The target was an archaeal TerB family tellurite resistance protein, or possibly one domain of it: MLPDSIDLISDEQKRLYISTLIIICGADGELVREEMAALESAMGQALIHPEGRADLRQTLVNIPKLNPILDRLELTTARLALRDGFIIAACDGDYADEEISILQKIKEKAELSDEVFQQLMEWVQDGWVWHTKGRTIIDVNLLGDDKIHLDSK

The starting design was a 92-residue minibinder: GIREEIEKELKKAKSIDDLLLVVYDVLKNTDDDEDKLYVLKQALKNSKPDYKEQTYYFLKGYFYKFFSSKYKYNPFVYIQAEFYFNKYLLLN

Folding the sequences together gives this model.
Amino acid sequence: MLPDSIDLISDEQKRLYISTLIIICGADGELVREEMAALESAMGQALIHPEGRADLRQTLVNIPKLNPILDRLELTTARLALRDGFIIAACDGDYADEEISILQKIKEKAELSDEVFQQLMEWVQDGWVWHTKGRTIIDVNLLGDDKIHLDSK
Amino acid sequence: GIREEIEKELKKAKSIDDLLLVVYDVLKNTDDDEDKLYVLKQALKNSKPDYKEQTYYFLKGYFYKFFSSKYKYNPFVYIQAEFYFNKYLLLN
Repeated sequence: MLPDSIDLISDEQKRLYISTLIIICGADGELVREEMAALESAMGQALIHPEGRADLRQTLVNIPKLNPILDRLELTTARLALRDGFIIAACDGDYADEEISILQKIKEKAELSDEVFQQLMEWVQDGWVWHTKGRTIIDVNLLGDDKIHLDSK
Repeated sequence: GIREEIEKELKKAKSIDDLLLVVYDVLKNTDDDEDKLYVLKQALKNSKPDYKEQTYYFLKGYFYKFFSSKYKYNPFVYIQAEFYFNKYLLLN
């Protein structure tokens, strides 16, 4: 997640933001390790209280309906959830149709155009390309060598 | 001192949420950045194998918040935050 999630306003909105990301992660069935890592990092960046983390973990077991969460999102939170929802949905470089459907609903709540939606999708893809090119330039697999790569344990 | 008390409380933790509560209390009640970094490092060290993975990523989030507050948002700050997190929490 991007560092600016620190500026979320209220504890309620922080929880709704994380719940929205959980719904995106659960849209195609199974939560992959990269998505779990991103969710834990997002909770840390938001300074989610540990009791709130425990409650959000129950959300992973019984994934809530999207619409009640969208009704409670403030505009700024919806926009952050959209941007970061694209980042988390793109963990493997491809978007599932179910994830796109959810992102479209968040876009409507965020009061953003289809043009902005397309710009965000392209922006995330450009970021992935930028990271991949960086590794290619140095001819090194950094994800396979470092201690932060969980599937190597 | 505060660091001895932090270690004492971390050793009492029996779950990830107990451990993270110690971290949360230090971050909310302590203004010294070195003590904040200390509690992150010790929490990862005191995390048990069955939840060390979740602890690692949660604390990475805390560290990104701490680091980004100091260095302004830009692409290179994000890369630097990742580097310093690994350097300070895993290698020292």

The site spanned the helical target residues from Ala37 to Arg53 and the intervening loop at Leu47 to His49, with Pro3 and Trp130 among the outlying contacts. The binder met it mainly through helices 2 and 4. Nothing was tested experimentally, and all structures and effects on binding were computed. Each variant was compared with the parent sequence, the best design at that point. Swaps always refer to binder residues.

## Variant 1: aromatics and new lysines

The swaps were Tyr62Phe, Tyr64Phe, Ser69Lys and Asn86Lys. Tyr62 lay against target Gly44 and Leu47, and Tyr64 against target Gln45; the other two made little or no contact. The short version was likely better binding, and all four were kept. Both phenylalanines preserved their contacts and Phe64 also reached target Pro3, suggesting that the rings mattered more than the hydroxyls. Neither lysine engaged the target steadily at this stage.

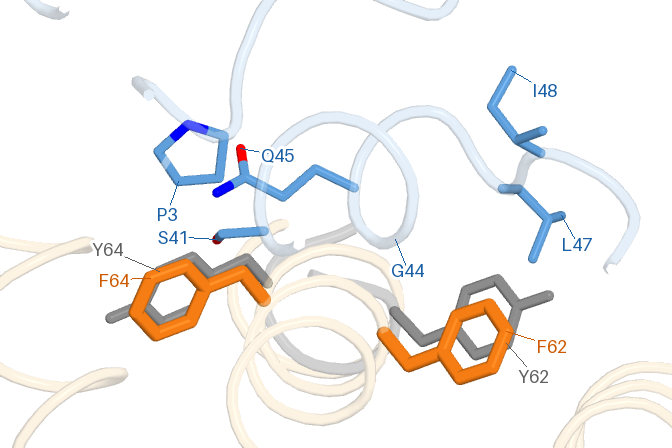
Tyr62Phe and Tyr64Phe near target Pro3, Gly44, Gln45 and Leu47, with old side chains gray, new ones orange and target residues blue. In every panel, a dashed line is a polar contact in that particular model; only those that persist from model to model count as bonds in the text.

## Variant 2: along helix 4

Glu53Lys, Tyr57Arg and Phe58Leu replaced, respectively, a salt bridge to target Arg33, a contact with target Ala37, and a ring resting on target Met43, Gly44 and Arg53. Once they were introduced, the design became a far weaker predicted binder and was dropped. It could not be placed reliably on the target. Repulsion between Lys53 and target Arg33 and the lost aromatic surface were both plausible causes.

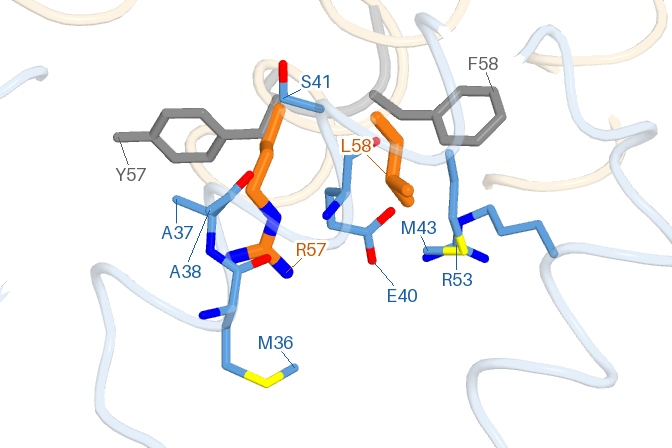
Phe58Leu and Tyr57Arg, laid onto the parent's pose, near target Ala37, Met43 and Arg53.

## Variant 3: swaps in three helices

This variant combined Leu20Met, Gly61Pro and Tyr78Leu. Leu20 contacted target Pro50 and Arg53, Gly61 grazed target Ser41, Gly44 and Gln45, and Tyr78 had no stable partner. The swaps sharply reduced predicted affinity and were discarded. No dependable binding mode emerged. Proline lacks the backbone NH that a helix needs, so distortion of helix 4 was a likely explanation.

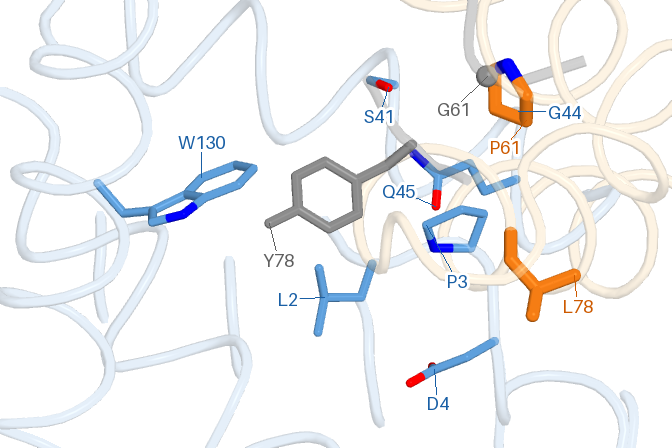
Gly61Pro and Tyr78Leu, laid onto the parent's pose, with target Pro3, Ser41, Gly44 and Gln45.

## Variant 4: salt bridges and a central ring

The swaps were Asp17Glu, Pro49Glu, Phe58Tyr and Lys65His. Asp17 paired with target Arg53 and Lys65 with target Asp7, while Phe58 covered target Met43 and Gly44. Pro49 sat in a loop without steady target contact. In short, binding was likely much worse, and the parent stood. The complex was too uncertain to interpret, although histidine, being shorter and mostly uncharged, might have lost the pairing with target Asp7.

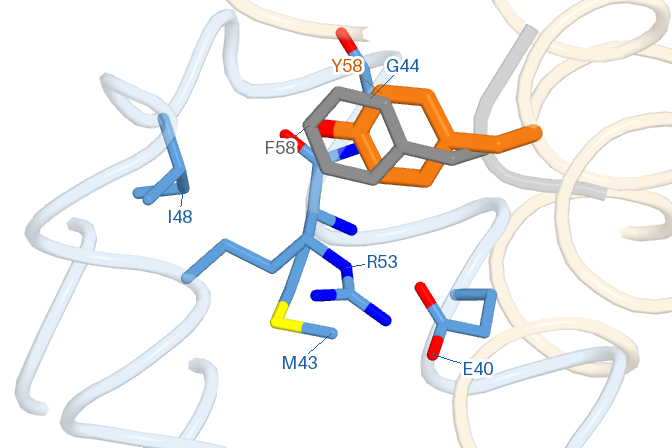
Phe58Tyr, laid onto the parent's pose, beside target Met43, Gly44, Ile48 and Arg53.

## Variant 5: positions 17 and 65

Asp17Glu returned with Lys65Asn, altering the residues that bridged to target Arg53 and Asp7. With both in place, the design became a tighter predicted binder and the new parent. Glu17 kept its salt bridge and reached target Ala54. Asn65 hydrogen-bonded to target Asp7 and the backbone of target Gln45, while binder Lys69 took over the salt bridge to that aspartate. The richer polar network probably helped.

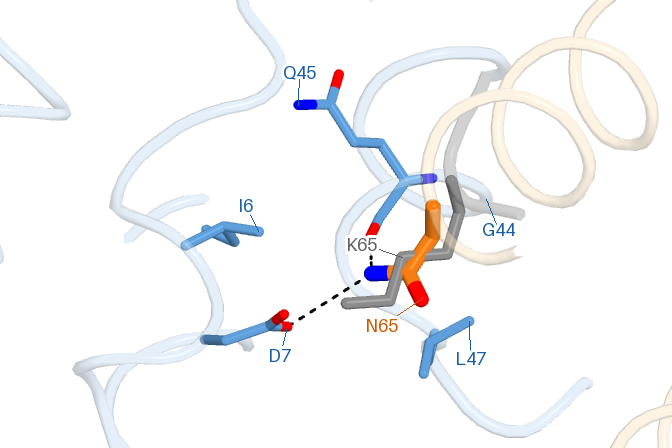
Lys65Asn near target Asp7, Gln45 and Leu47.

## Variant 6: positions 16, 57 and 65

Ile16Gln, Tyr57Trp and Asn65Leu came next. Ile16 leaned on target Arg53, Tyr57 contacted target Ala37 and Ser41, and Asn65 bonded to target Asp7 and Gln45. The swaps greatly lowered predicted affinity and were not retained. The binder's position became uncertain. Leucine could not supply asparagine's side-chain hydrogen bonds, but the other swaps might have contributed as much.

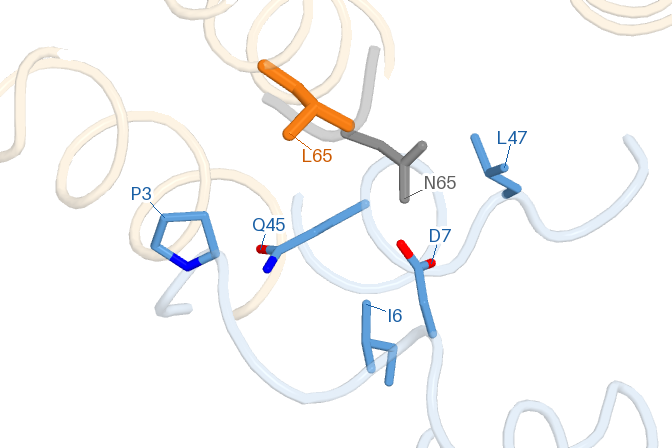
Asn65Leu, laid onto the parent's pose, near target Asp7, Gln45 and Leu47.

## Variant 7: the face of helix 2

Glu17Tyr, Leu20Ala and Leu21Phe changed the partner of target Arg53 and two leucines touching target Pro50. The verdict was likely much worse binding, so the parent was kept. No credible complex was obtained. Removing a charge pair, shrinking one side chain and enlarging others might together have spoiled the fit around the proline.

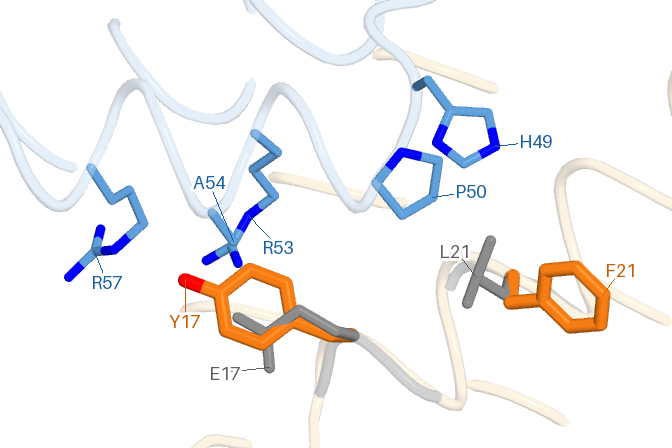
Glu17Tyr and Leu21Phe, laid onto the parent's pose, facing target Pro50, Arg53 and Ala54.

## Variant 8: positions 16, 57 and 64

Ile16Gln and Tyr57Trp, at the contacts with target Arg53 and Ala37, were now joined by Phe64Tyr, beside target Gln45. Once these were made, the design became a far weaker predicted binder and was set aside. Its placement was unresolved. Since Tyr64 had been tolerated in the starting design, suspicion fell on the pair shared with variant 6, perhaps because tryptophan was too bulky.

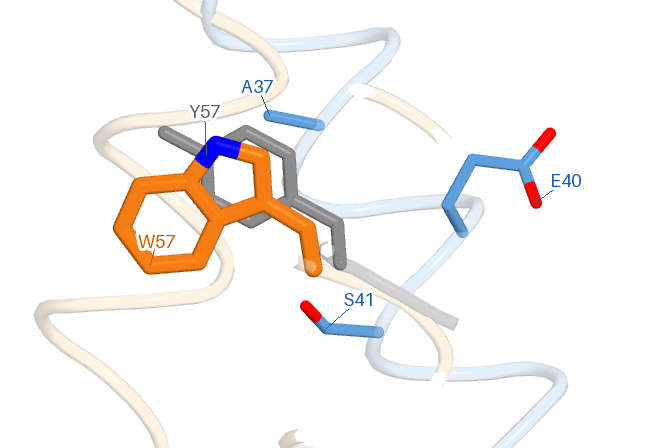
Tyr57Trp, laid onto the parent's pose, against target Ala37, Glu40 and Ser41.

## Variant 9: positions 21, 57 and 91

The swaps were Leu21Thr, Tyr57His and Leu91Asn. Leu21 touched target Pro50, Tyr57 touched target Ala37 and Ser41, and Leu91 had no regular contact. Together they enhanced predicted affinity and were carried forward. His57 stayed against target Ala37 without the backbone bond to Ser41, and Thr21 only brushed target His49 and Pro50. No added contact explained the gain.

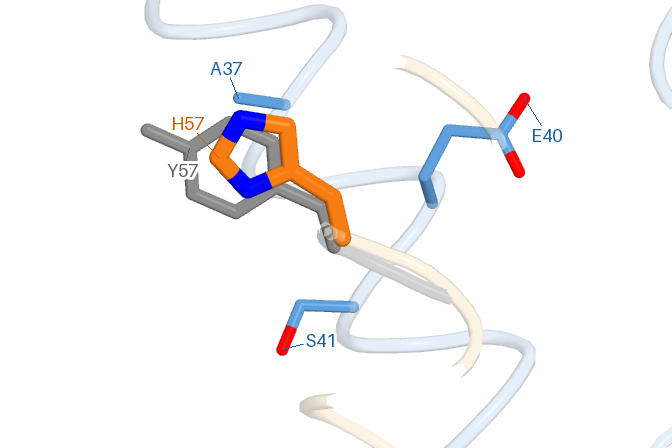
Tyr57His beside target Ala37, Glu40 and Ser41.

## Variant 10: two added acids

Thr21Glu changed a residue skimming target His49 and Pro50, and Lys69Asp changed the partner of target Asp7. The short version was likely much worse binding, and neither was kept. Glu21 sat close to target Glu51, Asp69 lost the salt bridge, and two binder contacts with target Pro3 disappeared. Negative charge probably suited neither acidic neighborhood.

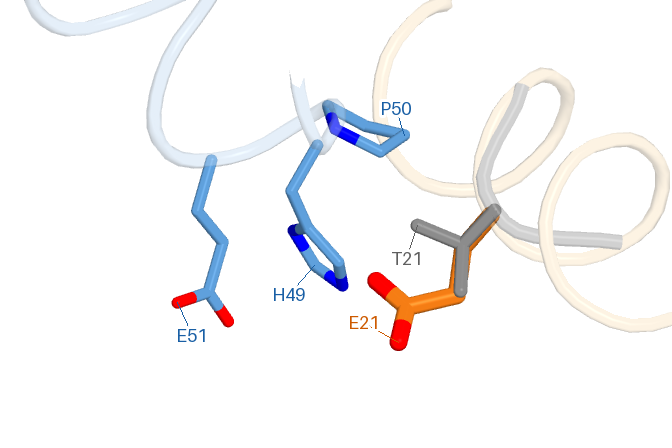
Thr21Glu near target His49, Pro50 and Glu51.

## Variant 11: redistributing bulk

Leu20Trp, Phe58Asn and Tyr78Ala altered contacts with target Pro50 and Arg53, target Met43 and Gly44, and target Leu2 and Pro3, respectively. With these swaps, the design became a weaker predicted binder and was dropped. Trp20 gained contacts with target Leu47 and Ile48, but Asn58 exchanged the ring's packing for a hydrogen bond to the backbone of target Glu40. Ala78 lost contact, and Glu17 lost its salt bridge. The losses apparently outweighed the gains.

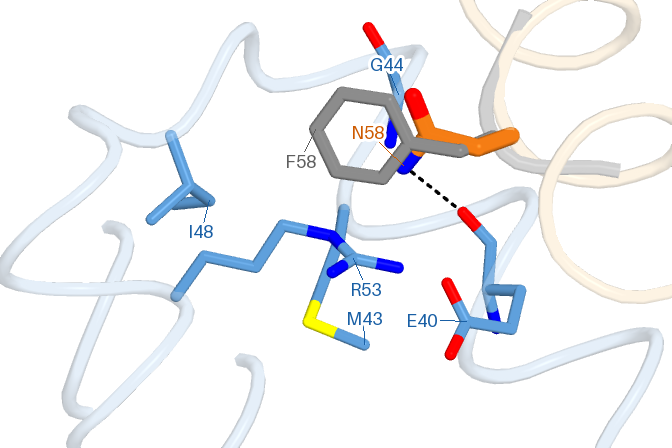
Phe58Asn among target Glu40, Met43, Gly44 and Arg53.

## Variant 12: a leucine and two tyrosines

This variant carried Glu17Leu, Phe62Tyr and Phe76Tyr. Glu17 paired with target Arg53, Phe62 lay on target Gly44 and Leu47, and Phe76 on target Trp130. The set was about neutral for predicted affinity, and the parent remained. Leu17 traded the salt bridge for contact with target Pro50 and Glu51. Both tyrosines kept their packing, and Tyr62 bonded to the backbone of target Ile48, so gains and losses may have balanced.

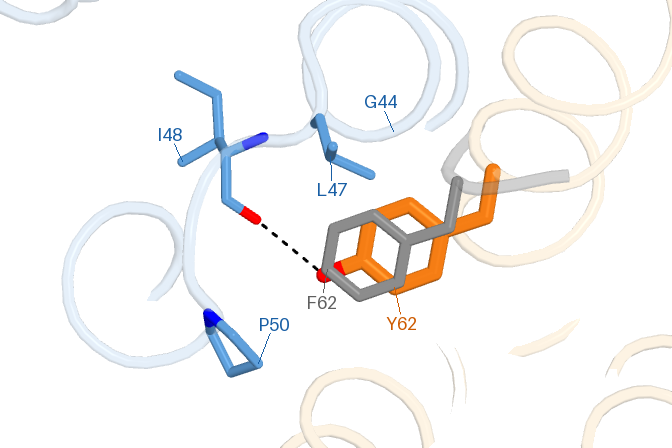
Phe62Tyr near target Gly44, Leu47 and Ile48.

## Variant 13: positions 24 and 60

Tyr24Pro replaced a ring resting on target His49 and Pro50, and Lys60Arg a residue just reaching target Ser41. In brief, binding was likely much worse, and both were rejected. The modelled arrangement was unreliable. Proline was the likelier cause, since it removed the ring and could have bent helix 2.

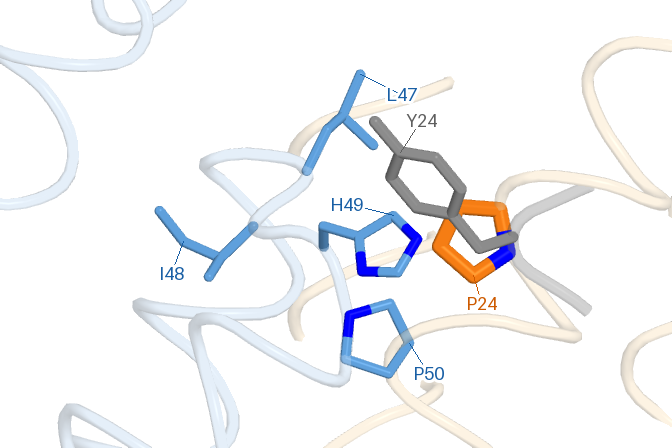
Tyr24Pro, laid onto the parent's pose, facing target His49 and Pro50.

## Variant 14: positions 28, 54 and 68

The swaps were Lys28Met, Gln54Glu and Ser68Met. Lys28 grazed target Leu47, Gln54 hydrogen-bonded to target Arg53, and Ser68 touched target Pro3. Once they were introduced, the design became a tighter predicted binder and replaced the parent. Glu54 lay against target Glu40, and neither methionine made steady contact. These contacts explained little, although later models of this sequence showed Glu54 bridging to target Arg57, suggesting an electrostatic benefit.

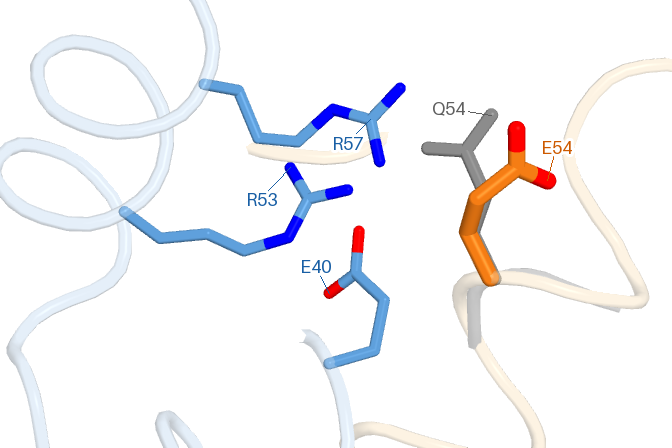
Gln54Glu among target Glu40, Arg53 and Arg57.

## Variant 15: position 58 and helix 5

Phe58Tyr was combined with Tyr78Glu and Ile79Glu. Phe58 covered target Met43, Gly44 and Arg53, Tyr78 met the target's first three residues, and Ile79 touched target Trp130 and His131. The swaps raised predicted affinity and were all retained. Tyr58 kept the ring's contacts and added a hydrogen bond to the backbone of target Ile48, a plausible source of the gain. Both glutamates shed packing, though Glu78 still bonded to the backbone of target Met1. With Glu17 and Tyr58 now both accepted, variant 4 seemed to have suffered from Pro49Glu, Lys65His or the particular combination.

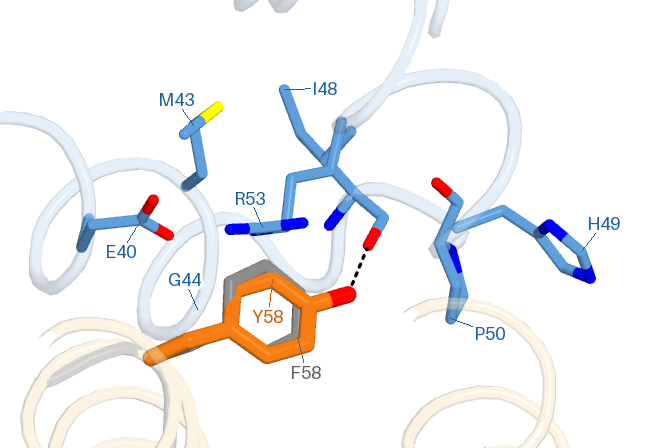
Phe58Tyr near target Met43, Gly44, Ile48 and Arg53.

## Variant 16: branched side chains

His57Ile, Tyr58Thr and Val77Leu altered contacts with target Ala37, the patch around target Gly44, and target Pro3, respectively. The upshot was likely much worse binding, and the parent stood. Ile57 touched more of the target, but Thr58 held only a hydrogen bond to target Glu40, Leu77 lost contact, and the bridge from Glu54 to target Arg57 vanished. As in variants 2 and 11, losing the ring at 58 was a likely contributor.

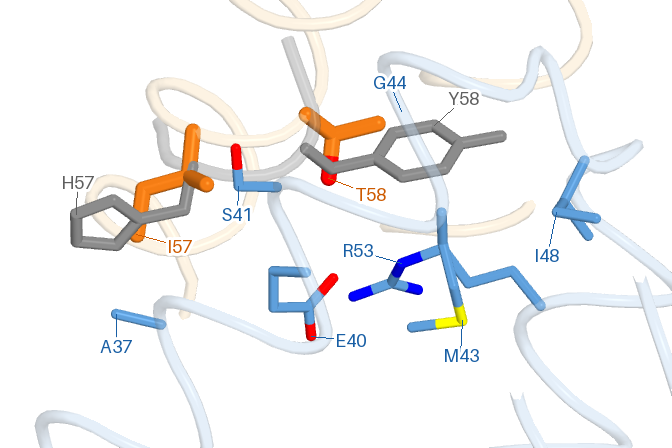
Tyr58Thr and His57Ile near target Ala37, Glu40, Met43 and Gly44.

## Variant 17: a shift in charge

The swaps were Glu17Arg, Phe76Lys, Glu78Ala and Glu79Gln. Glu17 paired with target Arg53, Phe76 lay on target Trp130, Glu78 bonded to target Met1, and Glu79 brushed target His131. With all four, the design became a weaker predicted binder and was not kept. Arg17 touched target Pro50 but formed no salt bridge, Lys76 left the tryptophan, and Glu54 lost target Arg57. Positive charge near the target's arginines and the missing ring could both have counted.

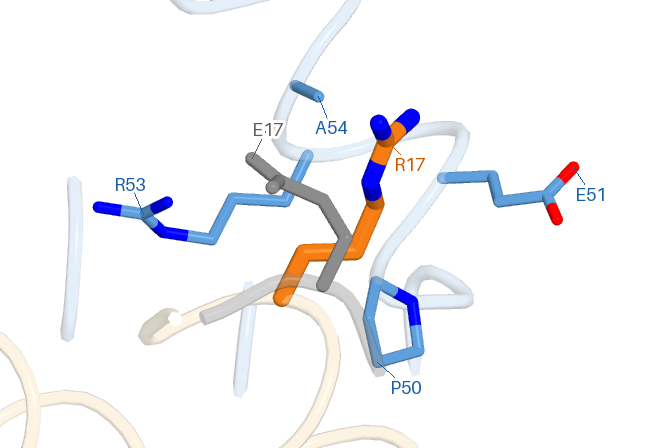
Glu17Arg near target Pro50, Glu51 and Arg53.

## The resulting design

Variant 15 was the best overall, with a confidently modelled interface and far better predicted binding than the start. It accumulated the swaps of variants 1, 5, 9, 14 and 15: GIREEIEKELKKAKSIEDLLTVVYDVLMNTDDDEDKLYVLKQALKNSKPDYKEETYHYLKGFFFNFFMKKYKYNPFVEEQAEFYFKKYLLNN

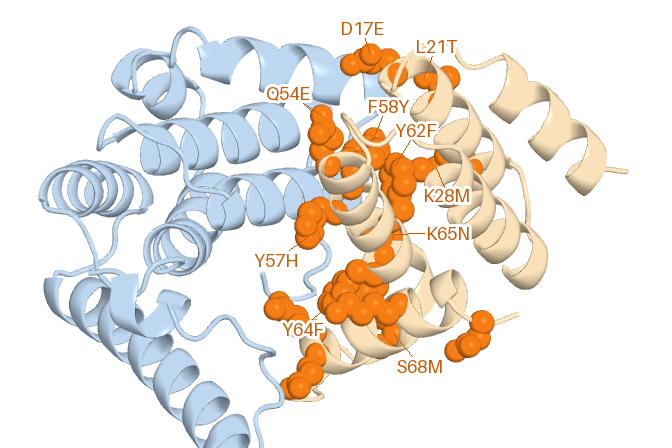
The final complex, with the target pale blue, the binder pale orange and side chains that differ from the start as orange spheres.

## What the target favored

No swap was tested alone, so these preferences remained inferences. At the center, the predictions favored aromatic rings: tyrosine at binder position 58, covering target Met43 and Gly44 and bonding to the Ile48 backbone, and phenylalanine at 62 and 64, although tyrosine appeared tolerable at 62. Binder Leu20 and Tyr24 covered target Pro50, compact His57 sat against target Ala37, and Phe76 met target Trp130.

Around this core, the predictions favored complementary polar groups. Binder Glu17 and Glu54 paired with target Arg53, Glu54 also with target Arg57, and Glu53 with target Arg33, although the bridge from position 17 seemed replaceable. Target Asp7 was served by a hydrogen-bonding asparagine at 65 and a lysine at 69.

The predictions disfavored variants with proline in helix 2 or 4, a non-aromatic residue at 58, tryptophan at 57, acids at 21 and 69, or positive charge facing the target's arginines.